Our starting design was a 64-residue minibinder set against a ribonuclease HI family protein from Comamonas.

The target sequence: MAFFMPPPRPVPSHHCCIHIDGSALPNPGPMSLGVLLQLPDGSRHALSQDLHRSGCNNEAELRALMAALQLARDLGARNLTVRTDSQVLLEQLGPPTARPTRPIARLSQLFEAARAQMQDFDELDLQWVPRHRNTEADALARTAHARAMPRP

The starting binder: MFAEDEFTPEERRRFRRDPERTRAEARRKLRRLVRENGPVPAVIRFLERFYNEFFGARFTRLDR

In silico complex, binder last:
């Protein structure tokens, strides 16, 4: 299968642009997240956080989204472009497609909470990006894992 | 137009005793500051302290 990696679409100038990553290391295990946020004025902010909670990669990704949305709300942002390398997030939370979406039953309440958070914004564009275009958010999550060592 | 710039020693002691209530109180203050002032540098500095002090996070402004 040929691998095609288009460049990320341009972000509207009034949007806050956010890159997120979450991971469990090991999977399942301790979760951490990274968020890279750029305000419309061009300023950039990084969040690196150990969640002090164990779970799977999908939960960590979802909690990274939720943390990013809370940060954007705390900043008063109303218009967001959020970029993730998680196909699961896009499938569960992105625009409807022709493909059926299988619910993840054990995370269903958390996904519902995330959907409620997403409704708080005037504009929110959830985009998928390949992992090599999400390296800063990935590094922030890895750094949080490193700070959490040794593991409890 | 600035709100308070510093967490007090009292606020830090309160956080150790009751983290969830203290986070909620600090978040209400943050929301008021952003509503009144927008995301000006002083409010951004408060947000950085809020996350660093009350969530055990590393929130940092980047140059670029």
């Amino acid at each position: 299968m040929a691998f095609f990696m288009p460049p990320p679409r341009p972000v509207p100038s009034h949007h806050c642009c956010i890159h997120i990553d979450g991971s469990a290391l090991p999977n399942p295990g301790p979760m951490s997240l990274g968020v890279l946020l750029q305000l419309p004025d061009g300023s950039r902010h990084a969040l690196s956080q150990d969640l002090h909670r164990s779970g799977c990669n999908n939960e960590a990704e979802l909690r990274a989204l939720m943390a990013a949305l809370q940060l954007a709300r705390d900043l008063g942002a109303r218009n967001l472009t959020v970029r993730t390398d998680s196909q699961v997030l896009l499938e569960q939370l992105g625009p409807p497609t022709a493909r059926p979406t299988r619910p993840i039953a054990r995370l269903s309440q958390l996904f519902e909470a995330a959907r409620a958070q997403m409704q708080d914004f005037d504009e929110l564009d959830l985009q998928w990006v390949p992992r090599h275009r999400n390296t800063e958010a990935d590094a922030l999550a890895r750094t949080a894992h490193a700070r959490a060592m040794p593991r409890p | 137009m600035f709100a308070e710039d510093e967490f007090t020693p009292e606020e830090r002691r309160r956080f150790r005793r009751d983290p969830e209530r203290t986070r909620a109180e600090a978040r209400r203050k943050l929301r008021r500051l952003v509503r009144e002032n927008g995301p000006v540098p002083a409010v951004i500095r408060f947000l950085e302290r809020f996350y660093n002090e009350f969530f055990g996070a590393r929130f940092t402004r980047l140059d670029r």

The binder laid a short strand alongside one of the target's, with backbone hydrogen bonds from its R58, T60 and L62 to target S48, A46 and R44. Beside this seam, binder Y51 and F59 covered a hydrophobic patch formed by target L47 and L71. On the target's helix, D74 took a hydrogen bond from binder Y51 and a salt bridge from binder R27. This was our first working design.

Every structure and outcome here was computed, by modelling the complex and assessing its interface, and none was measured.

## Trial 1: positions 57 and 59

The replacements A57→H and F59→N were predicted to be very harmful. Binder A57 had rested against target Q49, and F59 against target H45, L47 and L71. The variant could not be placed reliably. A polar asparagine would plausibly suit those leucines poorly, though the histidine may have contributed.

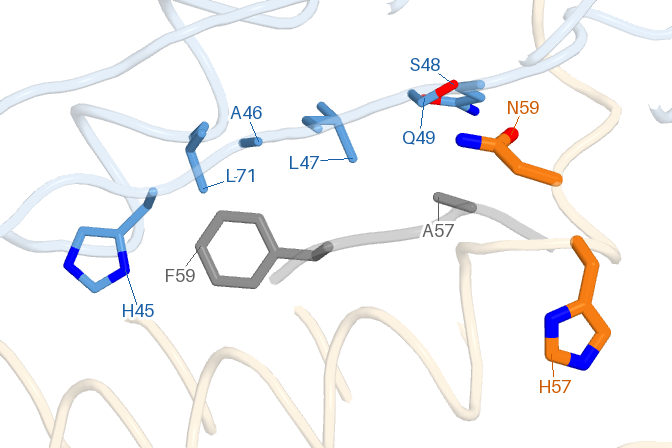
F59→N and A57→H overlaid on the earlier pose near target H45, L47, Q49 and L71, with old side chains gray, new ones orange and target residues blue. Dashes in these pictures mark polar contacts in a single prediction; the discussion ignores those that don't recur across predictions.

## Trial 2: position 51

On its own, Y51→E was predicted to be damaging. The tyrosine had done two jobs, covering target L47 and L71 and hydrogen bonding to D74. No dependable pose emerged, but glutamate would presumably cover the leucines badly and bring a negative charge close to the aspartate.

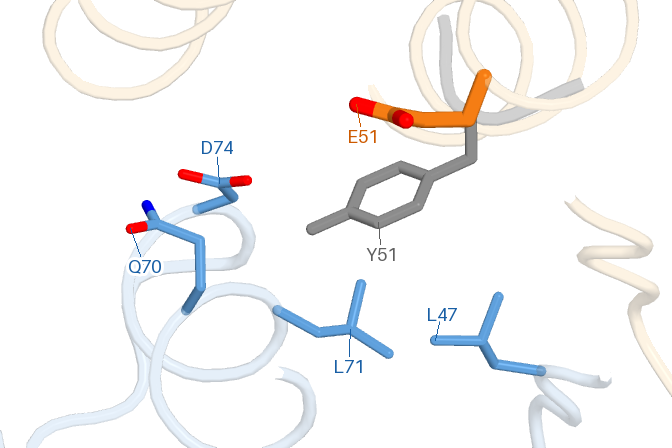
Y51→E beside target L47, L71 and D74.

## Trial 3: positions 59 and 62

Pairing F59→L with L62→D was predicted to be severely damaging. Binder F59 had sat on the hydrophobic patch, while L62 had lain against target R44 and A46 at the end of the seam. With the new arrangement uncertain, this trial alone could not say which replacement mattered.

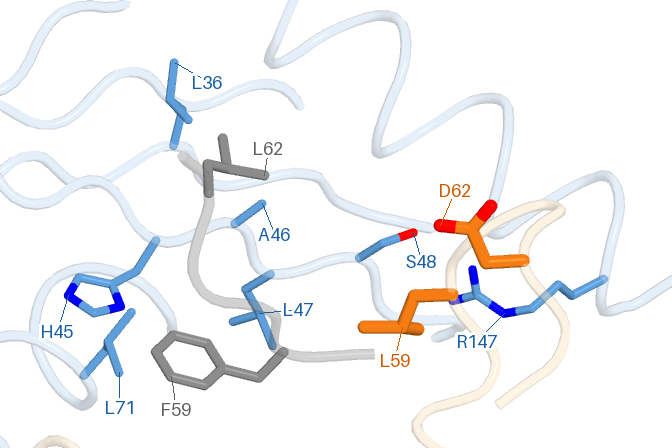
F59→L and L62→D overlaid on the earlier pose near target H45, A46, L47 and L71.

## Trial 4: positions 55 and 59

Next came F55→L with F59→L, which was predicted to be highly advantageous and became the working design. Binder position 55 only grazed target Q49, before and after. L59 still met target L47 and L71 but let go of H45, and the binder's own L47 lost touch with target L71. These losses did not explain the gain. Still, leucine evidently could serve at 59, which cast suspicion on L62→D in the previous trial.

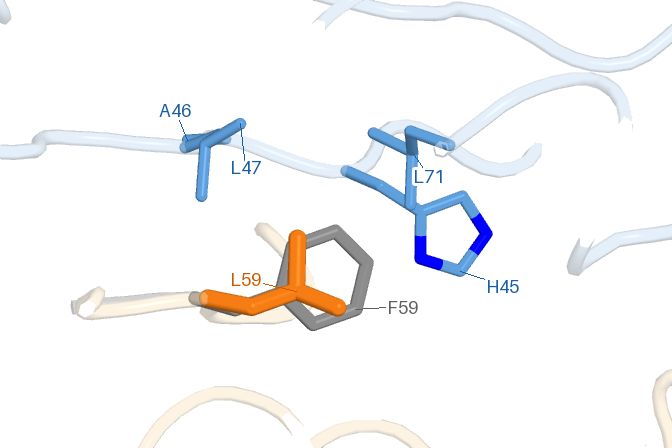
F59→L beside target H45, L47 and L71.

## Trial 5: position 51

In this new background, Y51→E was predicted to be very harmful. The tyrosine had still bridged target L47, L71 and D74, and without it the binder again found no convincing placement. Seen twice in isolation, the result suggested that this site preferred a neutral ring to a carboxylate.

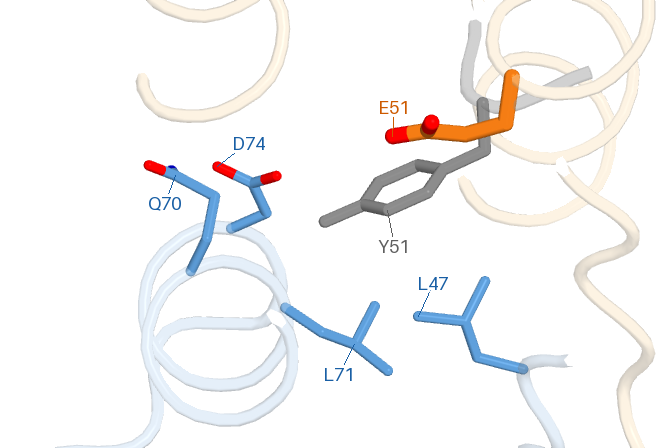
Y51→E with target L47, Q70, L71 and D74.

## Trial 6: positions 31 and 58

R31→E and R58→N were predicted to be harmless, leaving things about level. The two arginines had sat near like charges, target R73 and R147 respectively. E31 made no lasting contact, while N58 kept the backbone bond to target S48 and nestled against it. Binder Y51 also gained a hydrogen bond to the backbone of target L71. Removing the like charges brought no net benefit, and neither replacement was kept.

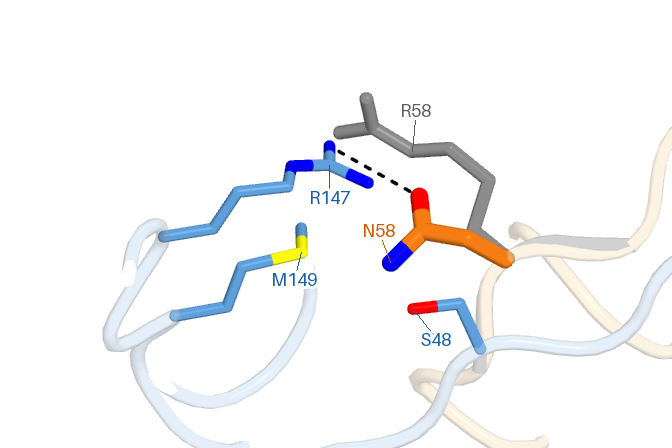
R58→N beside target S48 and R147.

## Trial 7: positions 47 and 59

The combination of L47→I and L59→R was predicted to be badly damaging. Binder L47 had leaned on target D74 and L75, and L59 on the target's leucine patch. The modelled placement was unreliable, but forcing a charged arginine onto that patch seemed the likelier problem.

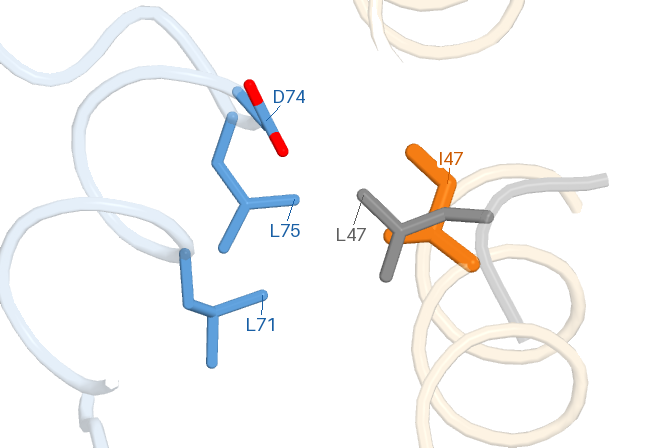
Binder L47→I near target L71, D74 and L75.

## Trial 8: positions 44, 51 and 59

Together, I44→V, Y51→I and L59→F were predicted to be strongly harmful. Binder V44 only brushed target H45, where isoleucine had fitted snugly. I51 scarcely reached target L47 and L71 and had no hydroxyl to offer D74. F59 regained target H45, yet that did not compensate. The shorter side chains probably left the interface underfilled, though undoing the leucine at 59 may also have cost something.

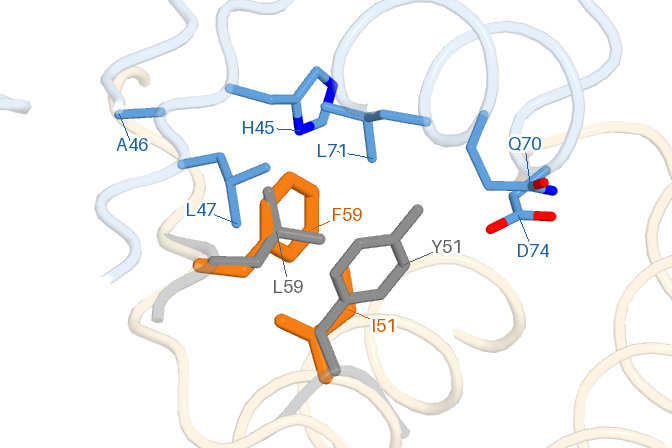
L59→F and Y51→I among target H45, L47, L71 and D74.

## Trial 9: positions 56 and 57

Introducing two tyrosines, G56→Y and A57→Y, was predicted to be very damaging. In the loop leading into the binder's strand, G56 had skimmed target Q49 and D50, and A57 had pressed on Q49. No trustworthy pose remained. The rings may have crowded this corner, or the loop may have needed glycine's backbone freedom.

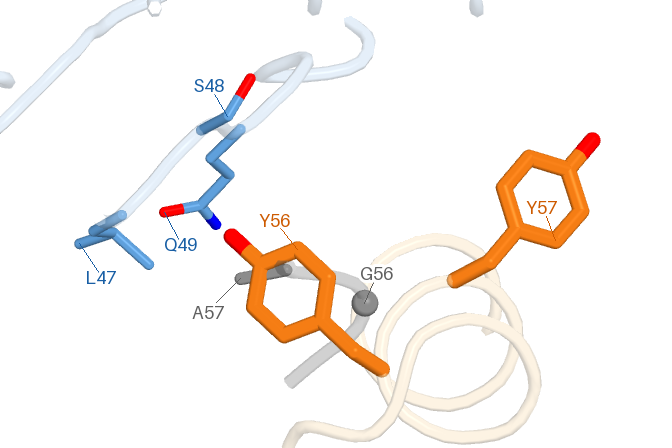
G56→Y and A57→Y overlaid on the earlier pose near target L47, S48 and Q49.

## Trial 10: positions 27, 58 and 59

R27→I, R58→Y and L59→I were predicted to be severely harmful as a set. Binder R27 had formed a salt bridge with target D74, R58 had paired with S48, and L59 had covered the leucine patch. The variant's contacts could not be established. Isoleucine could not supply that salt bridge, but the altered shapes along the strand were suspects too.

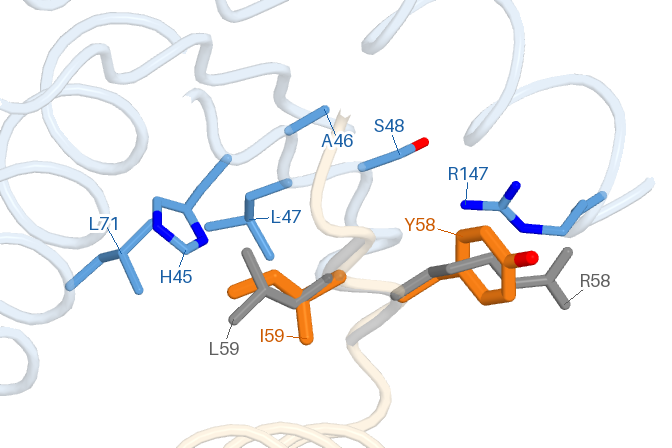
R58→Y and L59→I near target L47, S48, L71 and R147.

## Trial 11: positions 47 and 50

The pair L47→N and F50→R was predicted to be highly damaging. Binder L47 had touched target D74 and L75, whereas F50 had no persistent target contact. The model gave no clear placement. Making two hydrophobic helix residues polar may have disturbed the binder's own packing as well as the interface.

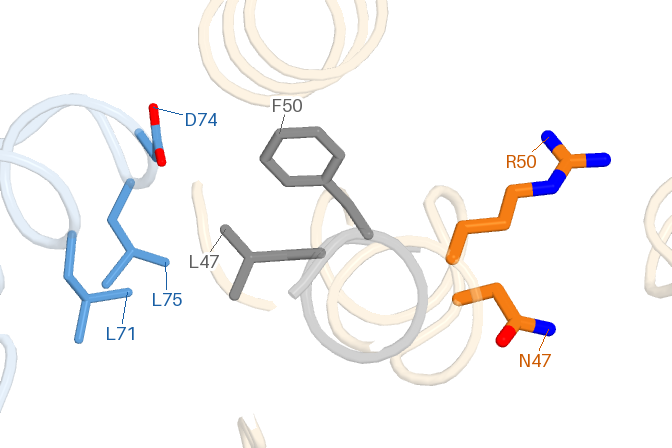
Binder L47→N and F50→R overlaid on the earlier pose near target L71, D74 and L75.

## Trial 12: position 26

A single replacement, A26→L, was predicted to be helpful, and it joined the working design. Neither residue made sustained contact with the target, so the interface offered no explanation. Perhaps leucine steadied the helix carrying binder R27.

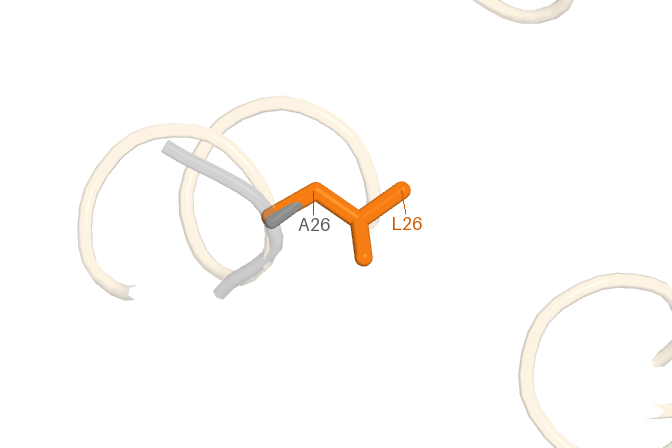
A26→L, with no target residue near enough to draw.

## Trial 13: positions 60 and 64

T60→S with R64→D was predicted to be tolerated, with little change either way. Binder S60 preserved the backbone bond to target A46. R64 had been near the like charge of target R44, while D64 just grazed G42. Binder V34 and P39 picked up target L75 and L39 respectively, and binder L30 lost target D74. The working design stayed as it was.

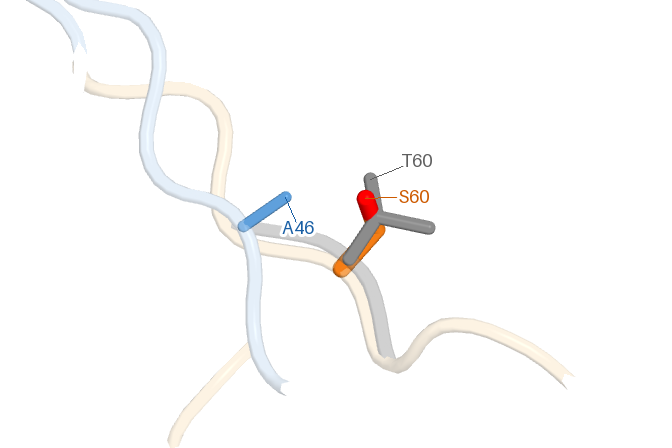
T60→S beside target A46.

## Trial 14: positions 28 and 52

Trimming two side chains, R28→A and N52→G, was predicted to be advantageous, and both were carried forward. Neither position engaged the target before or after. Elsewhere, binder R31 gained a hydrogen bond to target Q70 and contact with D74, and binder V34 met target L75, while binder L30 left D74. A small resettling of that helix may have helped, but neither replacement could be singled out.

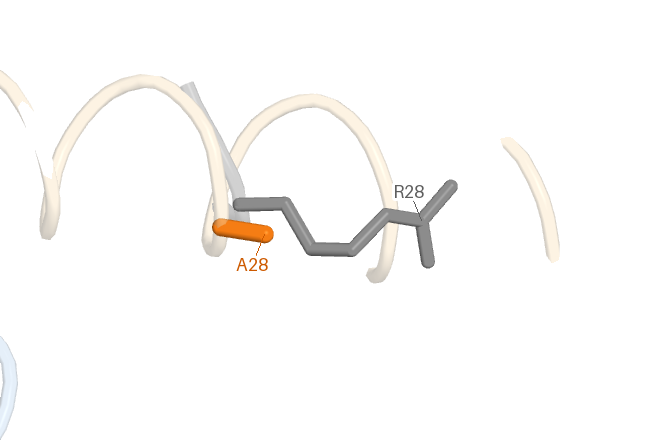
R28→A, with no target residue within drawing range.

## Trial 15: positions 40 and 60

V40→T and T60→V were predicted to be essentially neutral and were not kept. Binder position 40 stayed free of steady target contact, and V60 made the same backbone bond to target A46 as threonine had. That bond needs no particular side chain, which probably explained why both serine and valine were accepted.

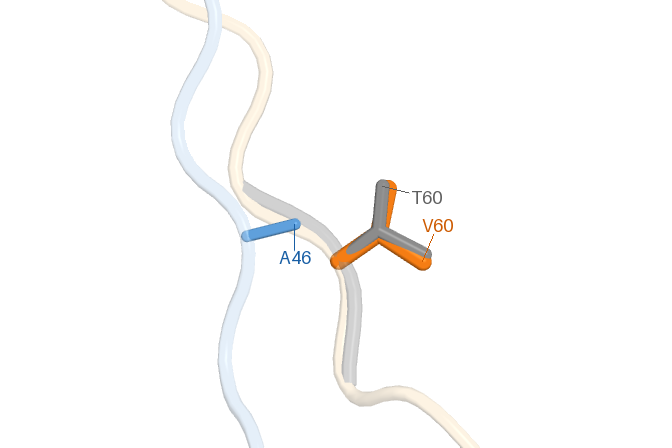
T60→V beside target A46.

## Trial 16: positions 27, 34 and 58

The trio R27→K, V34→Y and R58→D was predicted to be very harmful. Some contacts looked attractive: binder D58 formed a salt bridge with target R147, and Y34 added a hydrogen bond to the backbone of target L75 and contact with G76. However, K27 kept only target Q70, giving up the D74 salt bridge. Binder R31 lost target Q70 and D74, and binder P39 lost target L39, although binder L30 regained D74. The losses around D74 plausibly outweighed the gains.

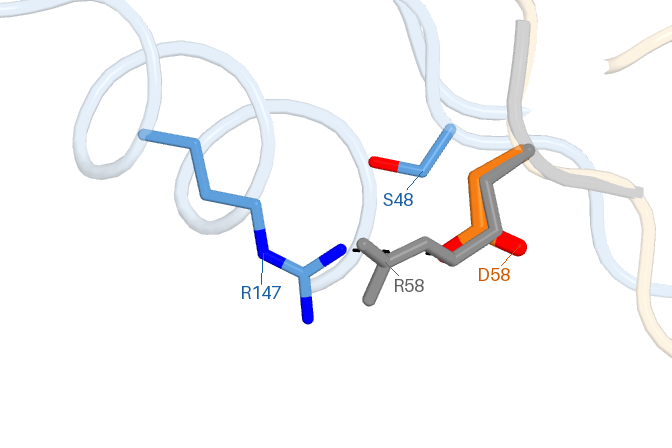
R58→D beside target S48 and R147.

## Trial 17: positions 5, 29 and 47

D5→L, K29→R and L47→I were predicted to be helpful, and all entered the working design. Binder positions 5 and 29 held no stable target contact in either form. I47 touched target D74 and L75 more lightly than leucine had, while binder L30 returned to D74. The contacts did not clearly explain the benefit, but the acceptance of isoleucine here strengthened the case against L59→R in trial 7.

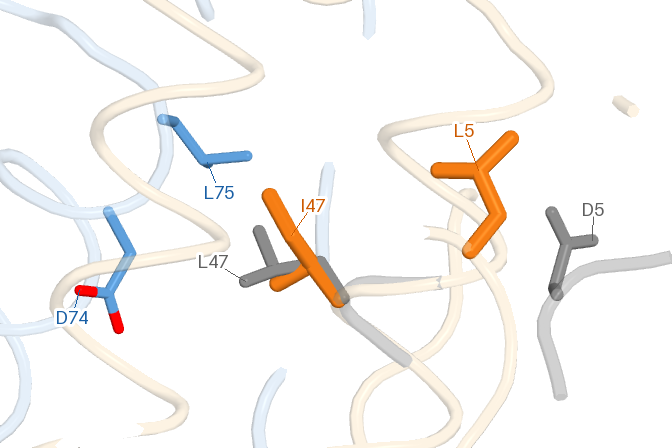
Binder L47→I and D5→L, shown with target D74 and L75.

## What the predictions favored

That last working design was the best overall, predicted to be far better than the start, with a confidently modelled interface. It carried D5→L, A26→L, R28→A, K29→R, L47→I, N52→G, F55→L and F59→L.

Its sequence: MFAELEFTPEERRRFRRDPERTRAELRARLRRLVRENGPVPAVIRFIERFYGEFLGARLTRLDR

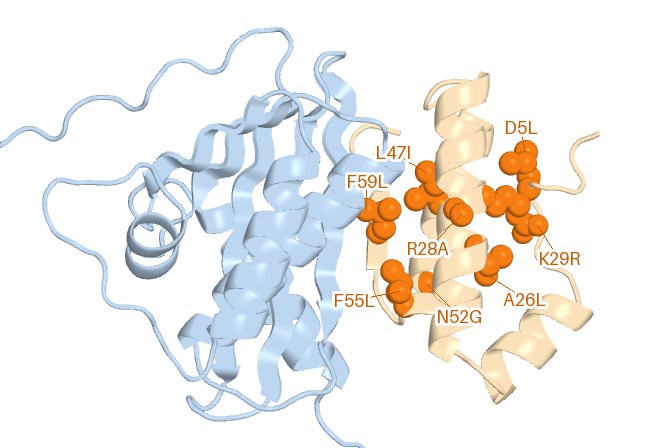
The whole final complex, with the target pale blue, the binder pale orange and side chains that differ from the start as orange spheres.

The predictions favored a binder that paired its backbone at 58, 60 and 62 with target S48, A46 and R44, flanked by binder I44 and R61 on target H45. They favored hydrophobic cover for target L47 and L71, best supplied by tyrosine at 51 and leucine at 59, the latter arriving together with leucine at 55. They also favored a well-attended target D74, which ended with salt bridges from binder R27 and R31 and a hydrogen bond from Y51. Position 60 accepted several small side chains, and some gains came from positions outside the interface.

The clearest thing to avoid was glutamate at binder position 51. Combined replacements also argued, less directly, against polar or charged residues at 59, aspartate in place of leucine at 62, bulky rings at 56 and 57, and polar residues at 47 and 50. Removing like charges gave no predicted advantage in the combinations tried, so the better bet was to keep the strand paired, the target's leucines covered and an arginine at binder position 27 reaching target D74.